A nanobody against a Bacillales helix-turn-helix domain protein

The target, a helix-turn-helix domain protein from Bacillales, had this sequence: MVFSEVIKKALETNGITPSELARKTGYSAQYIGDVLKGHRRWNETTLTKACDVLGLEIVIVQKPNADKVS

The starting nanobody had this sequence: QVQLQESGGGLVQPGGSLTLSCAASGYTGKPAAGGWFRQAPGKENEGVAAISIDLNILTYADSVKGRFTISRDNAKDTVYLRMNSLKPEDTAIYYCASDWPDEDDDEIEQYWGQGTQVTVSS

Here is the predicted structure of the unmutated complex.
Amino acid sequence: MVFSEVIKKALETNGITPSELARKTGYSAQYIGDVLKGHRRWNETTLTKACDVLGLEIVIVQKPNADKVS
Amino acid sequence: QVQLQESGGGLVQPGGSLTLSCAASGYTGKPAAGGWFRQAPGKENEGVAAISIDLNILTYADSVKGRFTISRDNAKDTVYLRMNSLKPEDTAIYYCASDWPDEDDDEIEQYWGQGTQVTVSS
Repeated sequence: MVFSEVIKKALETNGITPSELARKTGYSAQYIGDVLKGHRRWNETTLTKACDVLGLEIVIVQKPNADKVS
Repeated sequence: QVQLQESGGGLVQPGGSLTLSCAASGYTGKPAAGGWFRQAPGKENEGVAAISIDLNILTYADSVKGRFTISRDNAKDTVYLRMNSLKPEDTAIYYCASDWPDEDDDEIEQYWGQGTQVTVSS
């Protein structure tokens, strides 16, 4: 998964292990391992917390209303 | 099978701008995510910017924040990377990647482009 690759590269850059990411985000090490391996999908909450820990800039965009087409 | 075609790379002077495009073809579904990665000579691949289409989230590497903007065409399967205030350390091969959900299982197929060279040199 694209975001799994993004987070793995950021872990390397920051010198942070997946277990430390889990501790800092409040998730289990198994859950973090599962999303990093692509066995579980990222959700907004998990991704936001991981980016905050890793110093990645995150921008949450307004969800489109019925008048917008993706 | 999805094919990703990158364009927009080239040679620019420091402080210049480029816009990279990543067009997807070969499938009618929608991607779940898209992103740009880069590899400079003698360095490991790093994430530059990514967009989650399902979550409406953008992320940027700290080294490019405020200078690069990822966006997606509302009408088509094209992801852009607008790069402003380019620096020599931005010189790299830039690769696009995208995630395409498989209809019949929980797996996501990840596809990569061939890469486009960006060179920032005076």

The site combined the target's N-terminal helix, the region around its R41 and its C-terminal strand. The nanobody's A33, A50, S52 and T59 surrounded target F3, while its N56, L58 and Y60 made backbone hydrogen bonds along the strand. CDR3 covered target M1 and V2. Numbering is sequential along each chain, with no antibody scheme. All structures and binding effects described here were computational predictions, not measurements.

The first candidate combined A32P, A97G and D99S and was a much poorer predicted binder than the start, which remained the incumbent. No reliable pose emerged. The two alanines had only grazed the target, but D99 in CDR3 had rested against target M1 and V2 and hydrogen-bonded to the V2 backbone. Serine may have lacked that reach, though proline and glycine could also have disturbed the nanobody's own backbone.

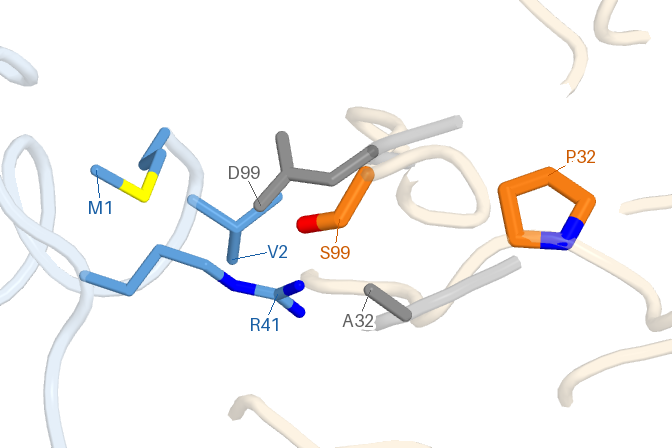
D99S and A32P overlaid on the incumbent's pose near target M1, V2 and R41, with old side chains gray, new ones orange and target residues blue. Each close-up shows one of several predicted models, with close polar atoms joined by dashes; the discussion ignores those that don't recur across predictions.

A33M, I57M and S98M together also gave a far poorer predicted binder, with no dependable placement. A33 in CDR1 had lain against target F3, and I57 in CDR2 against target E44, L47 and I58. Methionine kept both positions hydrophobic, so the trouble may have been shape.

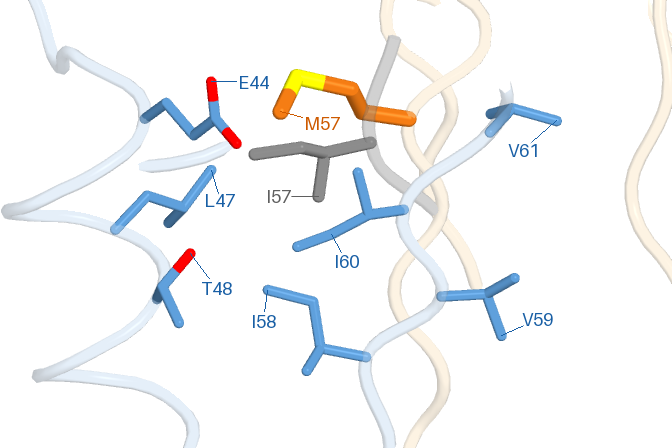
I57M overlaid on the incumbent's pose near target E44, L47 and I58.

With A33Q, S52H and I57N, the candidate was a much poorer predicted binder. Its pose was unresolved. Two larger polar side chains now occupied positions beside target F3, and an amide replaced the isoleucine at target L47. Any of these could have spoiled a largely nonpolar fit.

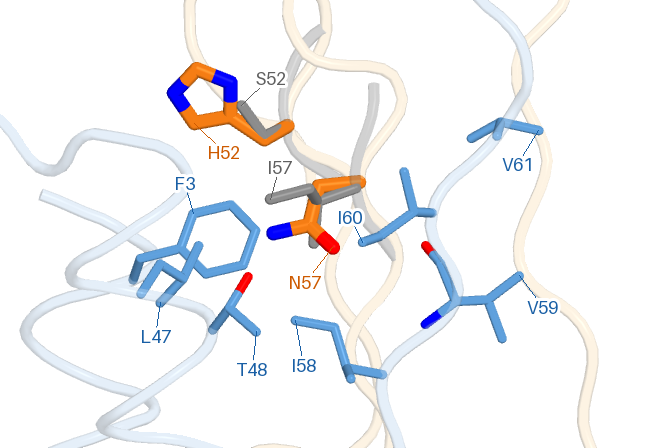
I57N and S52H overlaid on the incumbent's pose near target F3, L47 and I58.

K30Q, A33V and L55M made a far poorer predicted binder that could not be placed reliably. K30 had held no steady contact, while L55 in CDR2 had leaned on target N43. Even valine might have crowded target F3, but its effect was not isolated.

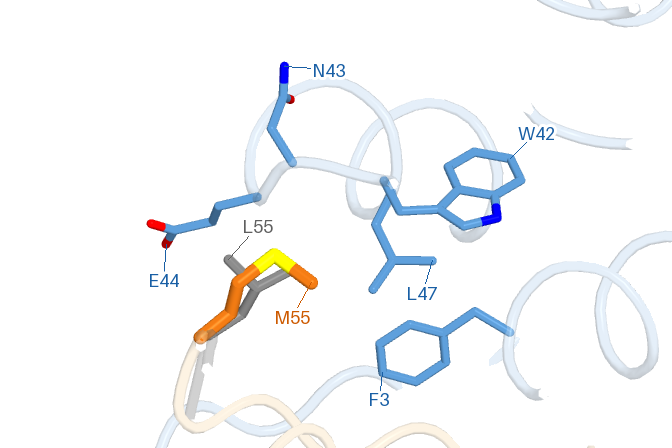
L55M with target W42, N43 and E44.

P101E alone produced a better predicted binder and became the incumbent. The CDR3 proline had made no lasting contact, whereas the glutamate formed a salt bridge with target R41. Pairing that positive charge from a previously idle position was the likely source of the gain.

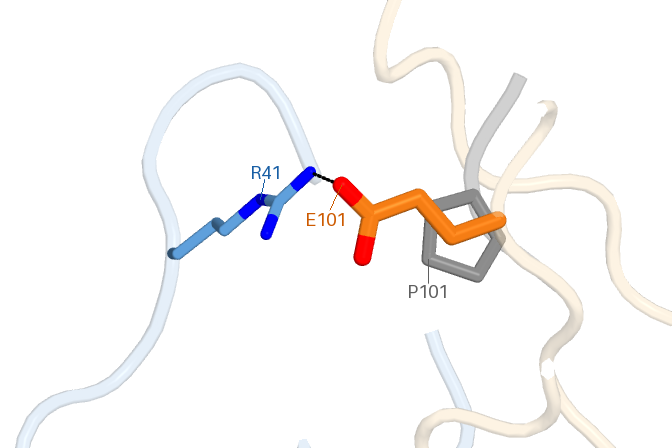
P101E with target R41.

Adding A33V, I108Q and Q110M yielded a much poorer predicted binder, without a trustworthy pose. In CDR3, I108 had lain against target M1 and R41, and Q110 had hydrogen-bonded to the M1 backbone. The mutations removed a hydrophobic side chain and a hydrogen-bonding one, besides enlarging the residue next to target F3.

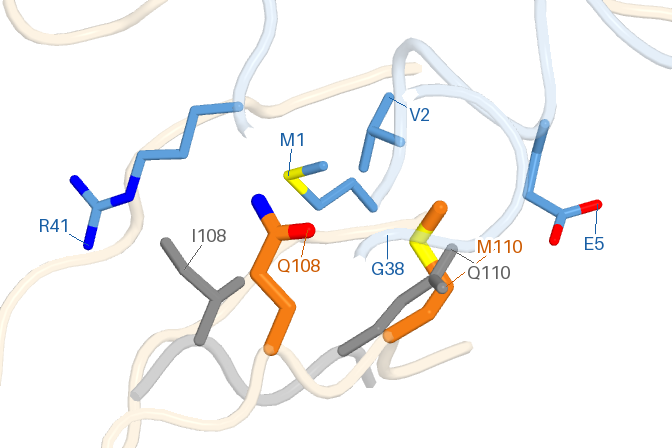
Q110M and I108Q overlaid on the incumbent's pose near target M1, V2 and R41.

The pair A33R and L58D was a far poorer predicted binder. No clear docking arrangement remained. Arginine put bulk and charge where alanine had met target V2 and F3. Aspartate, a weak strand former, replaced a leucine that had paired with the backbone of target V59 and touched target V61.

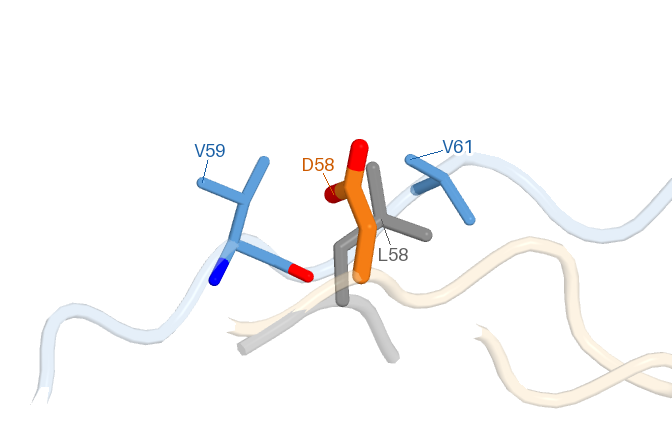
L58D overlaid on the incumbent's pose near target V59 and V61.

D105T, D106G and Q110E gave a better predicted binder, and all were carried forward. Neither CDR3 aspartate had engaged the target steadily. T105 still did not, but the G106 backbone now hydrogen-bonded to target R41, perhaps helped by glycine's flexibility. E110 preserved the contacts with target M1, although it brought a like charge near target E5. No single mutation could be credited.

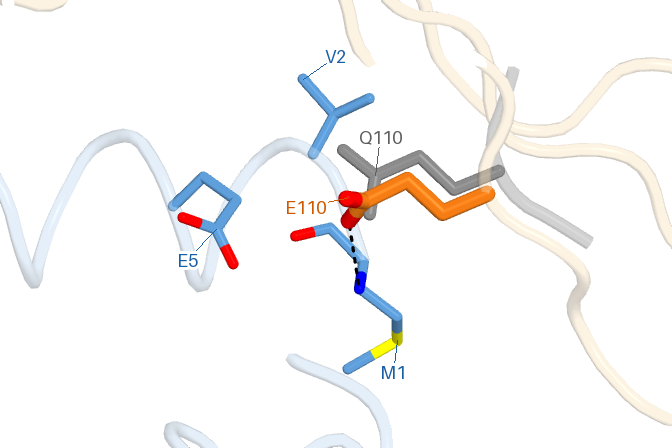
Q110E with target M1, V2 and E5.

The candidate carrying L55S, I57Y and D99Y was a much poorer predicted binder. Its position on the target was uncertain. Serine offered less surface to target N43, and the tyrosines introduced large rings where smaller residues had fitted against target L47 and the N-terminus.

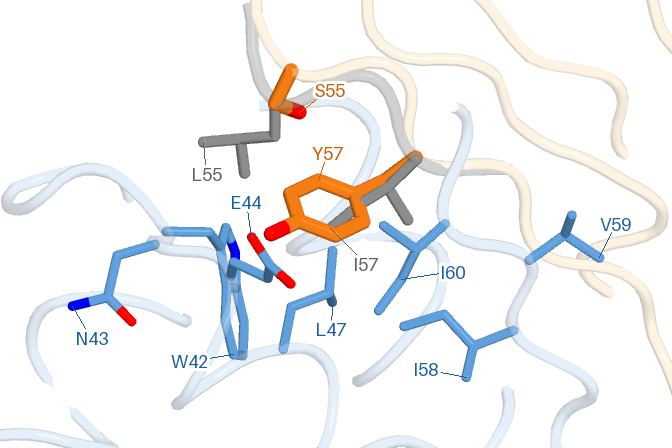
I57Y and L55S overlaid on the incumbent's pose near target N43, L47 and I58.

A far poorer predicted binder came from L55E, I57R and T59R. It had no settled pose. These mutations charged the CDR2 face that had met target N43, L47 and F3, and burying such charges would probably have been costly.

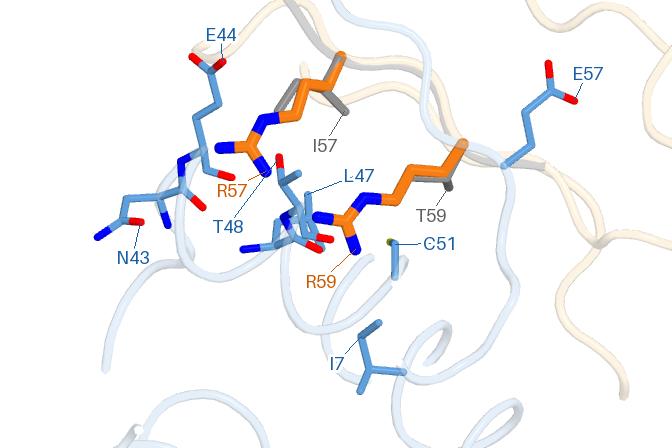
I57R and T59R overlaid on the incumbent's pose near target E44, L47 and C51.

I57R, T59Y and A97R likewise made a much poorer predicted binder with no reliable placement. Each added bulk, at positions that had faced target L47, F3 and V2 respectively. Crowding was plausible, and the nearby target E44 evidently did not make arginine at 57 workable in this combination.

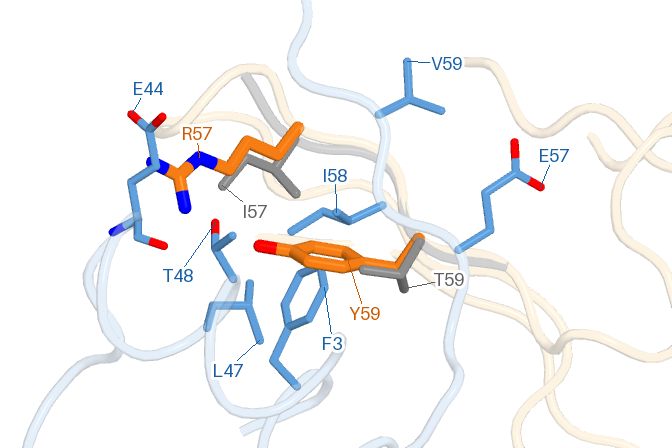
I57R and T59Y overlaid on the incumbent's pose near target F3, E44 and L47.

K30R with A32T was a better predicted binder and took over as incumbent. Neither CDR1 position had been in steady contact. T32 stayed clear, and R30 approached the like charge of target R41. Elsewhere, the nanobody's L58 picked up a contact with target V59, but the contacts did not really explain the improvement.

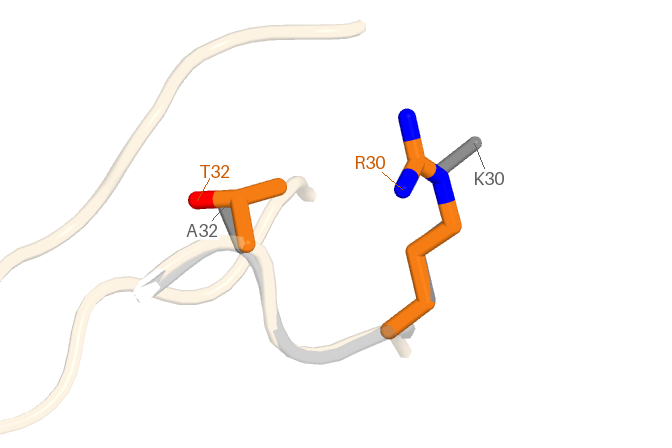
K30R and A32T, with no target residue close enough to be drawn.

G35N, S52H and T59V resulted in a far poorer predicted binder. The complex could not be modelled with confidence. Asparagine added a side chain where glycine had just reached target V2, while the other mutations altered the surroundings of target F3. Valine was close to threonine in size, making the two enlargements likelier suspects.

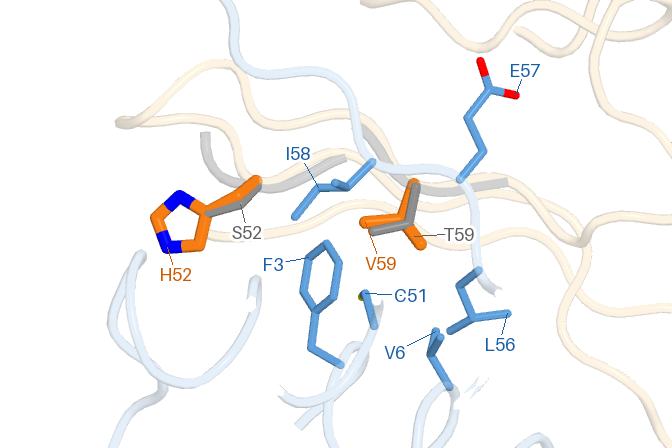
T59V and S52H overlaid on the incumbent's pose near target F3, V6 and I58.

S52K by itself was a much poorer predicted binder. The small serine had sat against target F3, and with lysine no dependable pose was found. This isolated position 52 as sensitive, presumably to length, charge or both.

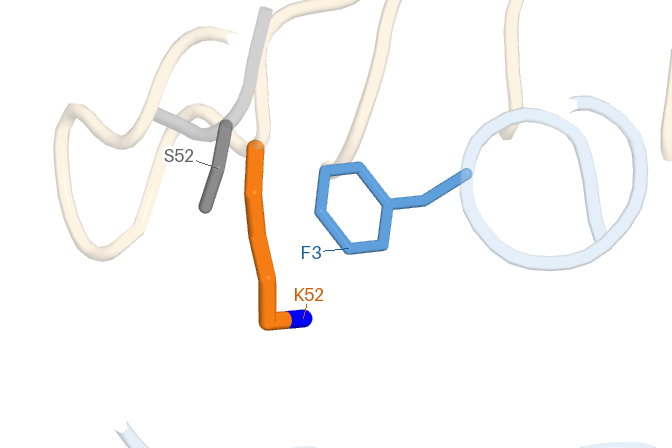
S52K with target F3.

L58Y gave a poorer predicted binder and was not kept. Tyrosine retained the backbone hydrogen bond to target V59 and the contact with target V61, but lost leucine's packing against V59. The strand pairing survived, so the ring probably just fitted the valines less well.

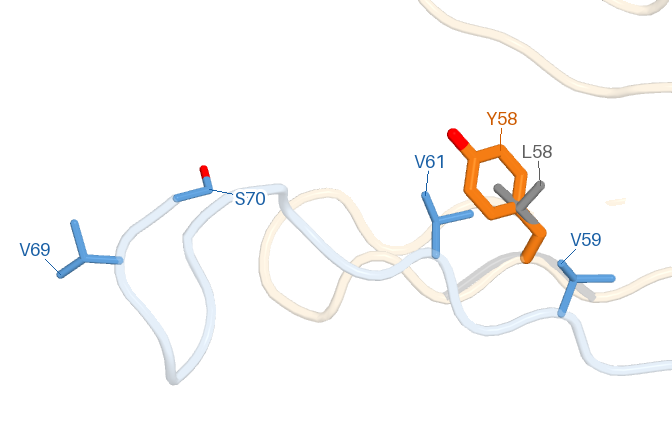
L58Y with target V59 and V61.

With T59M, S98T and G106R, the candidate was a better predicted binder and became the incumbent. In CDR2, T59 had touched target F3, whereas methionine reached target V6, L56 and I58, a hydrophobic patch between helix and strand. A flexible nonpolar chain plausibly suited that space, though it was not tested alone. T98 still only brushed target V2, and R106 kept the backbone hydrogen bond to target R41, which therefore did not require glycine. Contact with target V59 shifted from the nanobody's L58 side chain to its Y60.

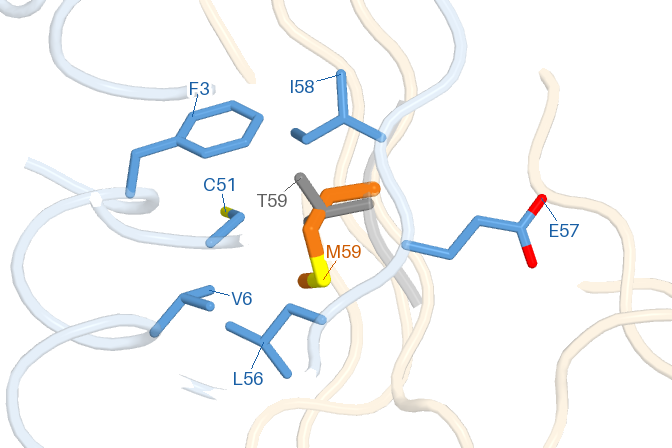
T59M with target F3, V6, L56 and I58.

G35R and E110K produced a far poorer predicted binder, lacking a credible pose. Lysine might have complemented target E5, but it replaced a residue hydrogen-bonded to the target M1 backbone. Arginine at 35 also needed far more room beside target V2 than glycine had.

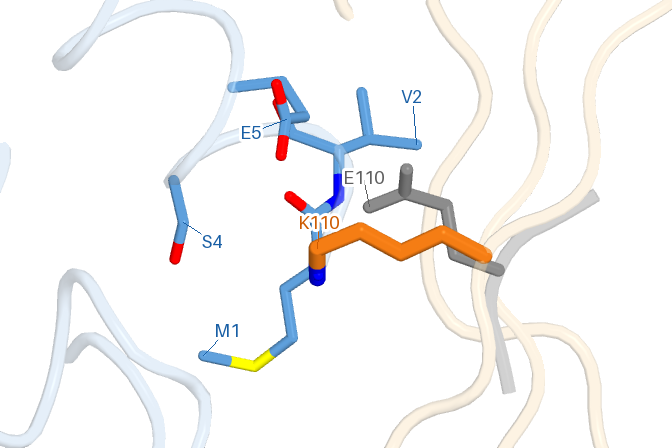
E110K overlaid on the incumbent's pose near target M1, V2 and E5.

S52F alone was a much poorer predicted binder. Although phenylalanine might have stacked with target F3, no reliable pose remained. Since a nonpolar ring fared as badly as lysine, and both histidine-containing candidates had too, lack of space was the simplest reading.

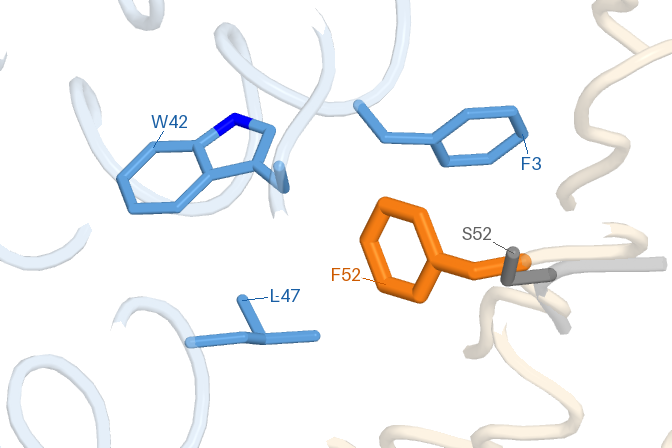
S52F with target F3, W42 and L47.

The best design carried K30R, A32T, T59M, S98T, P101E, D105T, D106R and Q110E. It was a far better predicted binder than the start, with a confidently modelled interface and this sequence: QVQLQESGGGLVQPGGSLTLSCAASGYTGRPTAGGWFRQAPGKENEGVAAISIDLNILMYADSVKGRFTISRDNAKDTVYLRMNSLKPEDTAIYYCATDWEDEDTREIEEYWGQGTQVTVSS

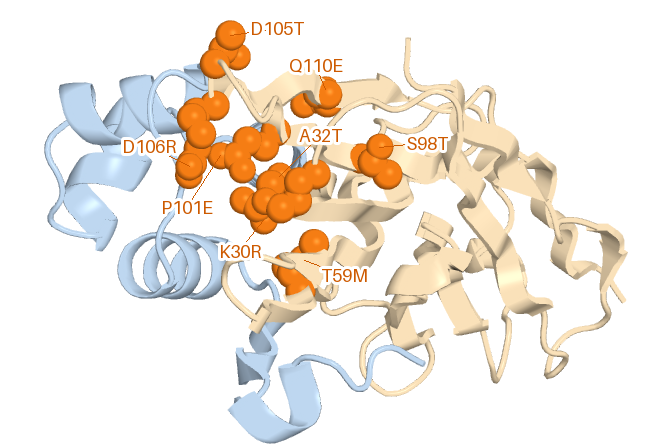
The final complex, with the target pale blue, the nanobody pale orange and side chains that differ from the start as orange spheres.

The predictions favored small nanobody residues around target F3, most clearly serine at 52. Alanine at 33 and glycine at 35 also seemed worth keeping, although they were changed only in combinations. Along the target strand, the favored arrangement kept backbone pairing through the nanobody's N56, L58 and Y60, with leucine preferred to tyrosine at 58 and hydrophobic I57 and M59 on either side. In CDR3, it placed glutamate at 101 and the backbone of 106 against target R41, while D99 and E110 hydrogen-bonded to the target's N-terminal backbone and I108 covered target M1. The modelled outcomes argued against bulk at 52 and, less directly, against crowding target V2 or introducing charge at 57 to 59.